# Designing a minibinder for the molybdopterin synthase sulfur carrier subunit

The starting design is a helical minibinder of 94 residues, set against the molybdopterin synthase sulfur carrier subunit from Alphaproteobacteria. All structures and binding effects here are computed, and none has been measured.

Target: MTNVGHNSGDAAASQRHVVTVSLPTALVRLFPGSPNQVQIEARDVAEVVDGLEERWPGMRDRLTDSRPSIRKHLNIFVGADKAQLDTPVSAGTKVTILTAMSGG

Starting design: SYNINLFSKKDIEMLLKFLKELVGKDSPLYQLTRKILYKQASKKEVKKGIKVFKAYVKKNEKKAEREAIKFEDDHGGFDPLEQLKFLFNVLDNQ

Here is the predicted structure of the unmutated complex.
């Protein structure tokens, strides 16, 4: 009997990066105790959302729809680049979440 | 040097509406930001826009924040000051 596959903690550490996430004021108001900036370990934007949801239950529903995709009234940037949920993140990268005036 | 896909046409219109109300259409801050958002600014005008924006925020941040909160409340949570700070931060780091 062996548990070598279950000792894959190295994979989790090597697959995620610490990123700084900037939250828009409107979101912070809805989740008391949440800060304007927070550090999250993630490989991509979807995992940033997972990290936010873990800390502040209900944030995923405010950030994504059921497809899933980023909600129309939001823009998420990785550095200077507009991002989707599958956009990767790198160590030291800033992820910025902003409101948008969508028509939808 | 600057990113052309940061803001939709609607976002640009709202940012300029906020700036016009805050500083007036004749302000260098409004005029340079408008050129930047519509990609009509030269590199020199972008650099001047960055300097003008930073100077304005340094002197007027509390007023700008209060006016941005009022604007946000009227426009579905769109905070124009957060957007402008992001814009000029991106431009300054490129």
């Amino acid at each position: 009997m062996t548990n070598v596959g279950h000792n894959s903690g190295d994979a989790a550490a090597s697959q995620r990066h610490v990123v700084t996430v900037s939250l828009p004021t409107a979101l912070v108001r809805l989740f008391p105790g949440s800060p304007n900036q927070v550090q999250i370990e993630a490989r991509d934007v979807a995992e940033v959302v997972d990290g936010l949801e873990e800390r502040w239950p209900g944030m995923r529903d405010r950030l994504t729809d059921s497809r899933p995709s980023i909600r129309k009234h939001l823009n998420i940037f990785v550095g200077a680049d507009k991002a989707q949920l599958d956009t990767p993140v790198s160590a030291g990268t800033k992820v910025t979440i902003l409101t948008a005036m969508s028509g939808g | 040097s600057y990113n052309i896909n940061l803001f939709s046409k609607k976002d640009i219109e709202m940012l300029l509406k906020f700036l016009k109300e805050l500083v007036g259409k004749d302000s260098p801050l409004y005029q340079l930001t408008r050129k930047i958002l519509y990609k009509q600014a030269s590199k020199k005008e972008v650099k001047k826009g960055i300097k003008v924006f930073k100077a304005y925020v340094k002197k007027n941040e509390k007023k700008a924040e209060r006016e941005a909160i009022k604007f946000e409340d009227d426009h579905g949570g769109f905070d124009p000051l957060e957007q402008l700070k992001f814009l000029f931060n991106v431009l300054d780091n490129q």

The binder's fourth helix lies across the target's strands, with Phe86 against target Phe77, Thr96 and Leu98. On the same helix, Glu82 and Gln83 hydrogen-bond to target Thr25 and Thr99, respectively. The first helix meets the target's C-terminal tail around Met101, while Glu72 and Asp73 on the third form salt bridges with target Arg29.

Each round alters the binder and is compared with the running best, initially this design.

## Round 1

Binder loop residue Gln40 has no lasting contact, and Asp79, in another loop, grazes target Thr25 and Thr99. What does Gln40Glu + Asp79Phe do?

Prediction: Affinity is about the same in the model, so the starting design stays. Phe79 rests against target Thr25, binder Glu82 gains contact with target Leu98, and Glu40 remains uninvolved. The added contact brings no evident benefit.

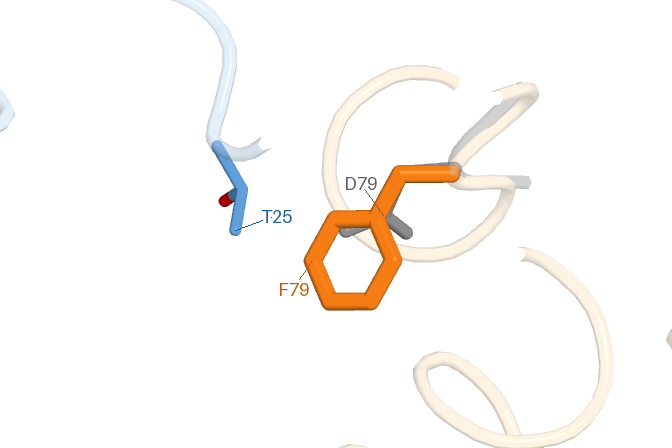
Asp79Phe beside target Thr25, with the old side chain gray, the new one orange and target residues blue. These views use one predicted model apiece and draw its polar contacts as dashes; a bond that most other predictions lack is treated as absent in the text.

## Round 2

Asp73 pairs with target Arg29, and Phe86 covers target Phe77, Thr96 and Leu98. How does Asp73Trp + Phe86Ile fare?

Prediction: The pair is predicted to destabilize the complex severely. The binder can no longer be placed reliably, so its contacts are unknown. Losing either the charge or the broad aromatic ring could be responsible.

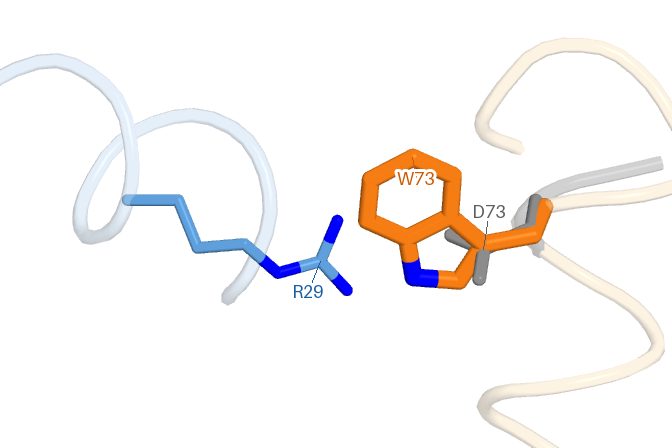
Asp73Trp near target Arg29, with the variant laid onto the earlier design's pose.

## Round 3

Leu6, in the binder's N-terminal loop, leans on target Phe77. What follows from Leu6Ala?

Prediction: The variant is predicted to bind worse. Ala6 still reaches target Phe77, but a methyl group probably buries less of the ring than leucine does.

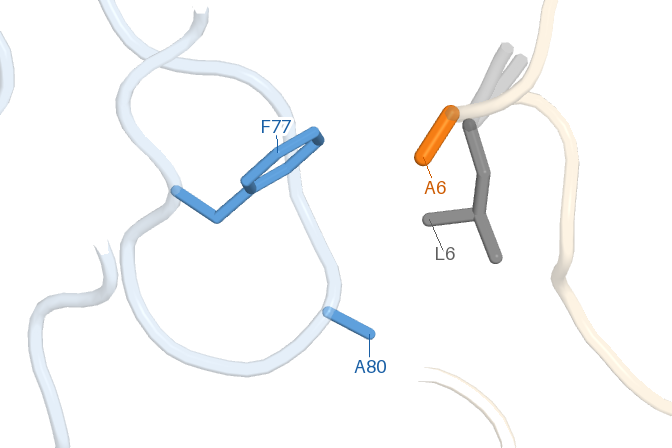
Leu6Ala with target Phe77 and Ala80.

## Round 4

Asn5, in the same loop, has no consistent partner on the target. What is the effect of Asn5Pro?

Prediction: The modelled interface improves, and this becomes the running best. Pro5 settles against target Phe77 and Ala80 as Leu6 draws away from Phe77. Binder Asn3 now touches target Ala80 and hydrogen-bonds to Asp81, and binder Asp11 gains a hydrogen bond to target Asn75. Proline likely supplies a nonpolar surface while restricting the loop to a shape that suits the target.

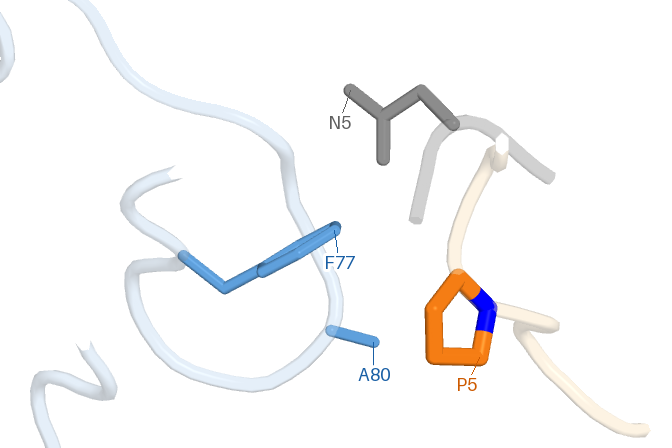
Asn5Pro with target Phe77 and Ala80, the old binder laid onto the new pose.

## Round 5

Phe86 sits on the strand residues Phe77, Thr96 and Leu98 of the target. What happens with Phe86Met?

Prediction: Predicted affinity is far lower. Met86 touches the same residues, but binder Asn3 loses target Ala80 and Asp81, and binder Glu82 loses its bond to the target Thr25 backbone. A flat, rigid ring probably seats the binder in a way that a flexible chain cannot.

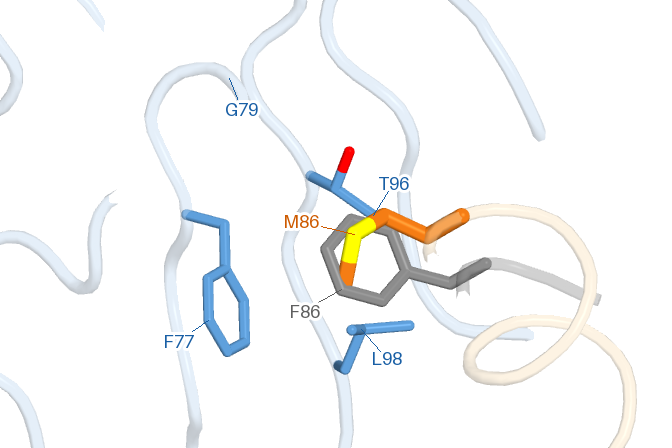
Phe86Met among target Phe77, Gly79, Thr96 and Leu98.

## Round 6

Leu6 now only brushes target Phe77, Ala80 and Lys82. Asp11, on the first helix, touches target Ala100 and hydrogen-bonds to Asn75 and the Met101 backbone. What comes of Leu6Phe + Asp11Glu?

Prediction: The pair is predicted to stabilize the complex and is carried forward. Phe6 remains peripheral, while Glu11 keeps both hydrogen bonds and lies against target Met101 instead of Ala100. Binder Ser8 gains a bond to the Met101 backbone, although binder Met14 and Phe78 loosen from target Met101 and Ala100, respectively. The longer acid may fit the tail better, but its contribution cannot be separated from that of Phe6.

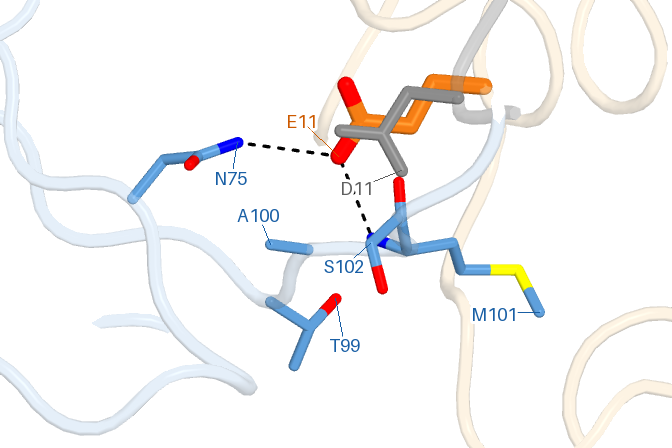
Asp11Glu with target Asn75 and Thr99 through Ser102.

## Round 7

On the first helix, Lys9 makes a backbone hydrogen bond with target Gly103 and touches Gly104, while Glu11 bonds to target Asn75 and Met101. How does Lys9Leu + Glu11Leu compare?

Prediction: It underperforms badly in silico. Leu9 leaves the tail, and Leu11 touches target Met101 without either hydrogen bond. Binder Met14 regains Met101, but Asn3 and Pro5 slip off target Ala80, and Asn3 loses Asp81. Nonpolar contact seems a poor substitute for these polar links.

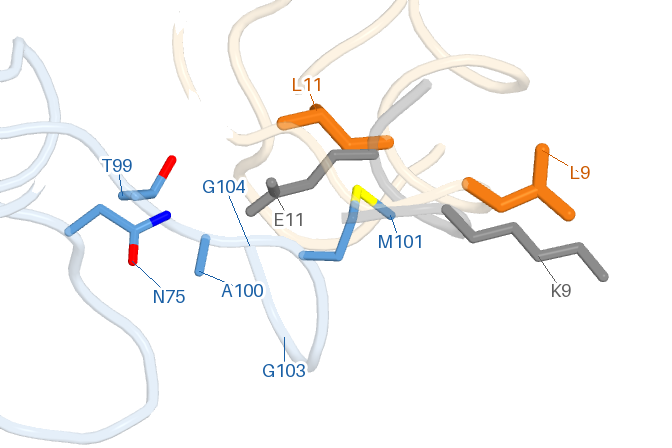
Lys9Leu + Glu11Leu with target Asn75, Thr99 through Met101, Gly103 and Gly104.

## Round 8

Binder Gly77, in a loop, makes only glancing contact with target Thr99. What does Gly77Glu do?

Prediction: Modelled binding is essentially unchanged, and the running best stays. Glu77 also just skims target Thr99, so the added side chain apparently finds no partner. Binder Glu72 loses its salt bridge to target Arg29 at no clear cost.

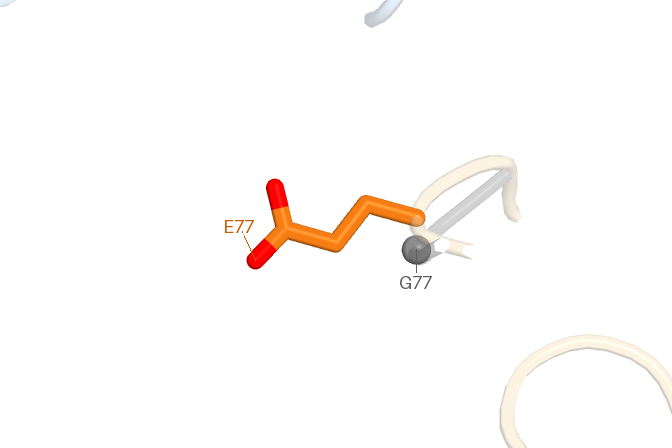
Gly77Glu, with no target residue close enough to be drawn.

## Round 9

Lys9 holds target Gly103 and Gly104, and Glu11 links target Asn75 to Met101. What is expected of Lys9Arg + Glu11Ser?

Prediction: The modelled interface deteriorates. Arg9 loses the tail despite keeping the positive charge, and binder Val90 loses target Gly79. Ser11 retains the Met101 backbone bond but is probably too short to reach Asn75 as well. Either change could contribute.

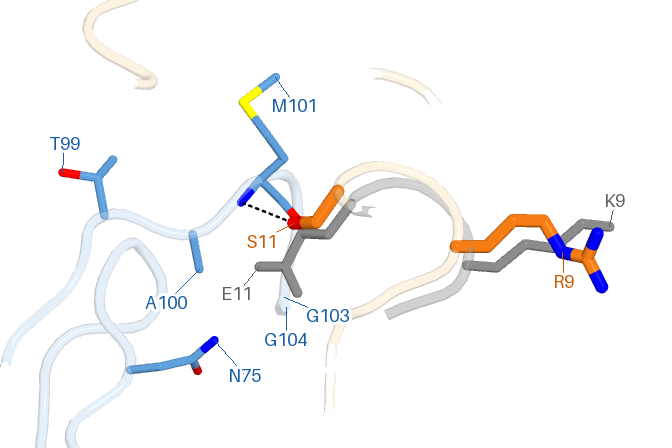
Lys9Arg + Glu11Ser with target Asn75, Thr99 through Met101, Gly103 and Gly104.

## Round 10

Glu72, on the third helix, forms a salt bridge with target Arg29. How does Glu72Asp affect the complex?

Prediction: It performs about equally in silico and is not adopted. The shorter Asp72 loses the bridge, which suggests that this pairing adds little, as is common for salt bridges exposed to water.

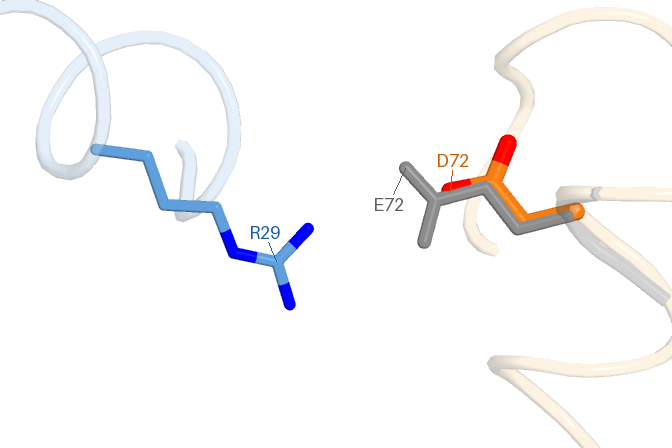
Glu72Asp near target Arg29.

## Round 11

Met14, on the first helix, lightly touches target Met101. Glu82 lies against target Pro24 and Leu98 and hydrogen-bonds to Thr25. What results from Met14Pro + Glu82Asp?

Prediction: Predicted affinity is lower. Asp82 keeps the Thr25 bonds but no longer reaches Pro24 or Leu98. Pro14 contacts target Met101 and binder Phe78 regains target Ala100, while binder Ser8 loses its Met101 bond. The shorter acid may cost packing, or proline may distort the helix.

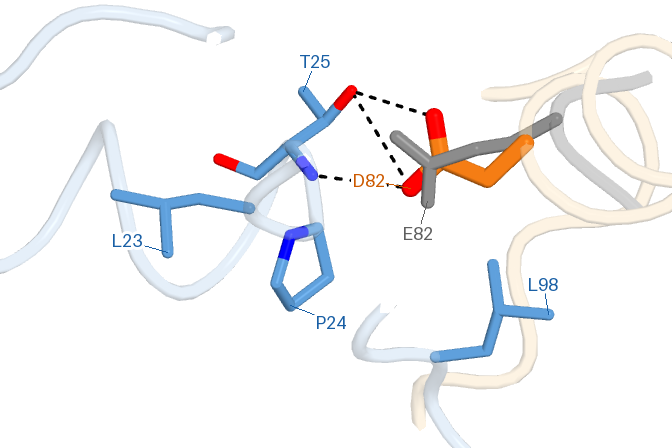
Glu82Asp with target Leu23, Pro24, Thr25 and Leu98.

## Round 12

Two binder loop residues meet target Met101: Ser8 bonds to its backbone and Phe78 rests against it. What does Ser8Ile + Phe78Trp bring?

Prediction: Computed affinity hardly moves, so the running best stands. Ile8 trades the hydrogen bond for nonpolar contact, Trp78 spreads over target Thr99, Ala100 and Met101, and binder Met14 returns to Met101. Binder Asn3 and Pro5, however, lose target Ala80, and Asn3 loses Asp81. The gains and losses may cancel.

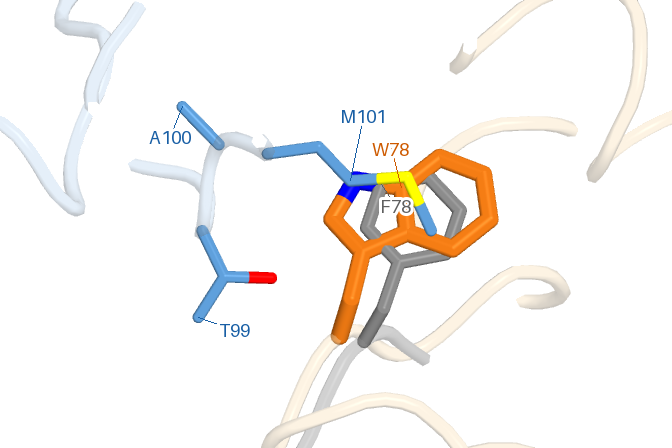
Phe78Trp with target Thr99, Ala100 and Met101.

## Round 13

Pro5 nestles against target Phe77 and Ala80. What happens with Pro5Met?

Prediction: The variant is predicted to bind much worse. Met5 finds no lasting partner, and binder Asn3 and Ser8 lose their hydrogen bonds, although Phe6 moves onto target Phe77. Since neither asparagine nor methionine engages the target here, proline's ring shape and backbone constraint probably matter more than nonpolar character alone.

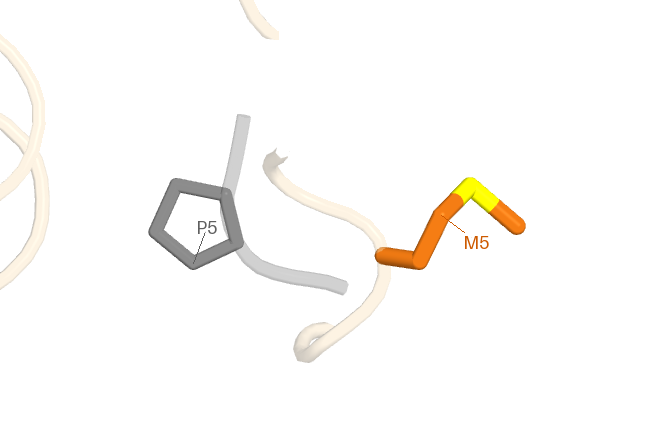
Pro5Met, with the old binder laid onto the new pose and no target residue close enough to be drawn.

## Round 14

Phe6 skirts target Phe77, Ala80 and Lys82, and Glu11 bonds to target Asn75 and Met101. How does Phe6Tyr + Glu11Phe fare?

Prediction: The modelled interface deteriorates sharply. Tyr6 only grazes target Phe77, and Phe11 sits loosely by target Thr99, Ala100 and Met101. Both Glu11 hydrogen bonds disappear, as does that of binder Ser8. A ring unable to make those bonds is a likely cause, though Tyr6 may share in the loss.

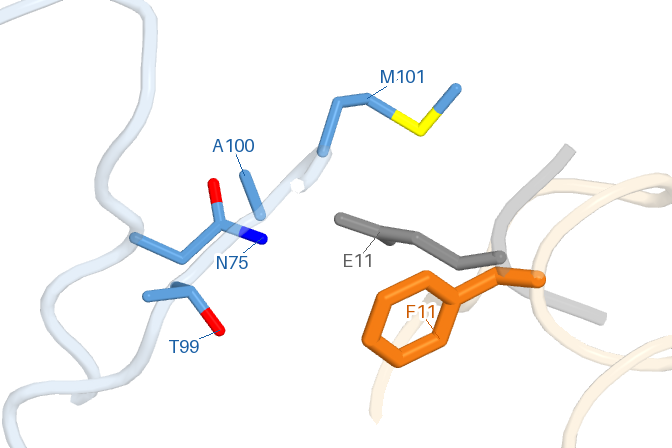
Glu11Phe with target Asn75, Thr99, Ala100 and Met101.

## Round 15

Glu11 ties target Asn75 to the tail, and Phe86 covers target Phe77, Thr96 and Leu98. What follows from Glu11Val + Phe86Leu?

Prediction: These changes are predicted to destabilize the complex greatly, and no dependable binding arrangement emerges. Valine lacks the carboxylate and leucine lacks the ring, so two anchors may be weakened together.

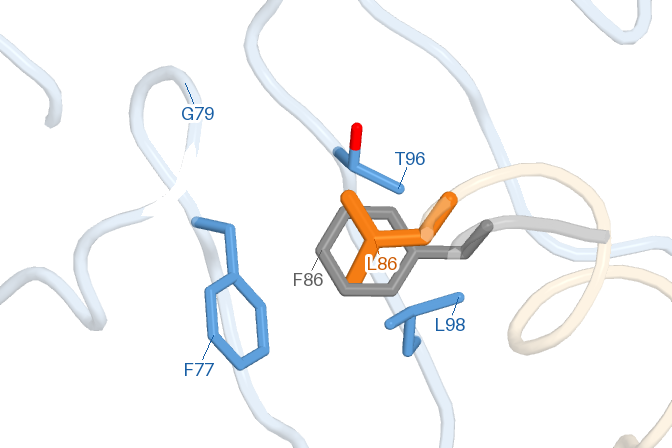
Phe86Leu with target Phe77, Gly79, Thr96 and Leu98.

## Round 16

Lys10, on the first helix, lies along target Met101, and Glu72 pairs with target Arg29. What is the effect of Lys10Phe + Glu72Thr?

Prediction: The variant is predicted to bind about as well and is not kept. Phe10 preserves the Met101 contact, suggesting that a ring can stand in for lysine's hydrocarbon stem. Thr72 loses the salt bridge, which again appears dispensable.

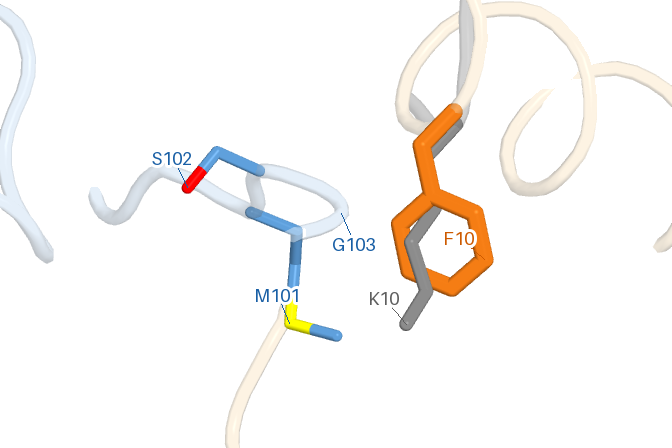
Lys10Phe with target Met101, Ser102 and Gly103.

## Round 17

Glu11 bonds to target Asn75 and Met101, while Val90, on the fourth helix, touches target Gly79 and Ala80. How does Glu11Phe + Val90Ala compare?

Prediction: Predicted affinity is much lower. Phe11 lies against target Met101 without hydrogen bonds, and Ala90 scarcely reaches target Ala80. Binder Asn3 also loses Ala80, and Ser8 loses its Met101 bond. Both variants containing Phe11 fare poorly, which points toward that change without isolating it.

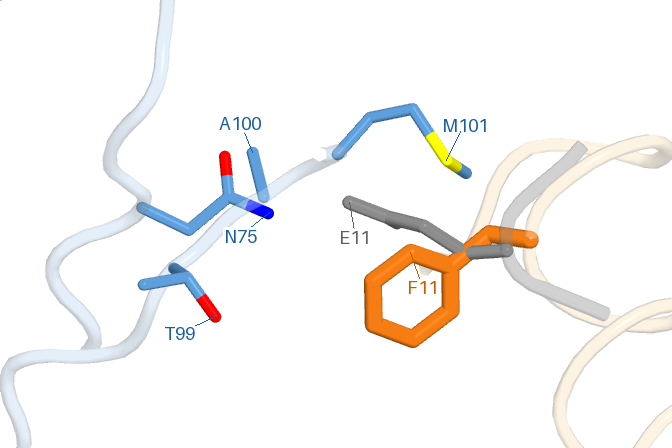
Glu11Phe beside target Asn75, Thr99, Ala100 and Met101.

## Round 18

Asn3, in the N-terminal loop, touches target Ala80 and hydrogen-bonds to Asp81. What does Asn3Tyr do?

Prediction: It underperforms in silico. Tyr3 keeps both interactions, while binder Val90 loses target Gly79. The bulkier ring may disturb the local fit, but the contacts do not clearly explain the decline.

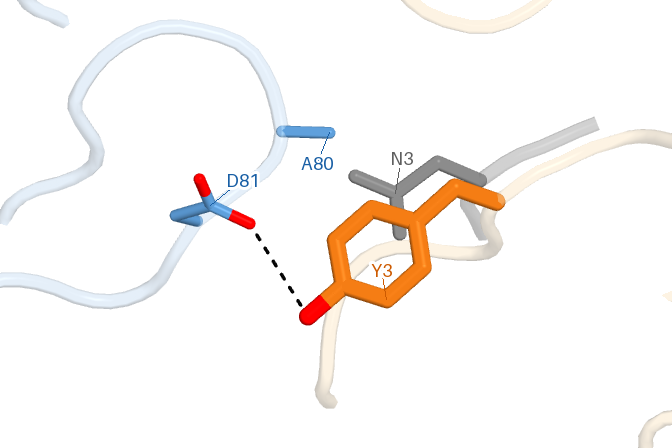
Asn3Tyr with target Ala80 and Asp81.

## The final design

The overall best comes from round 6 and carries Asn5Pro + Leu6Phe + Asp11Glu. It is predicted to bind far better than the starting design, with a confidently modelled interface.

Final design: SYNIPFFSKKEIEMLLKFLKELVGKDSPLYQLTRKILYKQASKKEVKKGIKVFKAYVKKNEKKAEREAIKFEDDHGGFDPLEQLKFLFNVLDNQ

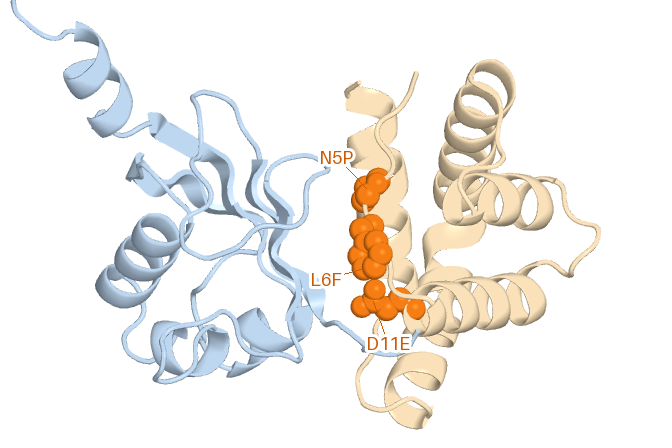
The whole final complex, with the target pale blue, the binder pale orange and side chains that differ from the start as orange spheres.

## What this target wants

The predictions favor phenylalanine at binder position 86, over target Phe77, Thr96 and Leu98, and proline at position 5, against target Phe77 and Ala80. Methionine alone at either position is predicted to weaken binding greatly. Nearby, asparagine is preferred to tyrosine at position 3, and leucine to alanine at position 6 in the starting design.

At the target's tail, the predictions favor an acid at binder position 11 that bonds to both Asn75 and the Met101 backbone. Glutamate, introduced with Phe6, does best. Every variant with a nonpolar residue or serine there does worse, though each also carries another change. Binder Lys9, Glu82 and Val90 are sensible to retain on similarly shared evidence, while Gln83, which bonds to target Thr99, is untested.

Binder positions 10, 72 and 77 appear tolerant, and extra bulk at 78 or 79 brings no net predicted gain in the pairs tried. The changes to avoid are those that remove the ring at 86, free the loop at 5 or trade the hydrogen bonds at 11 for nonpolar contact.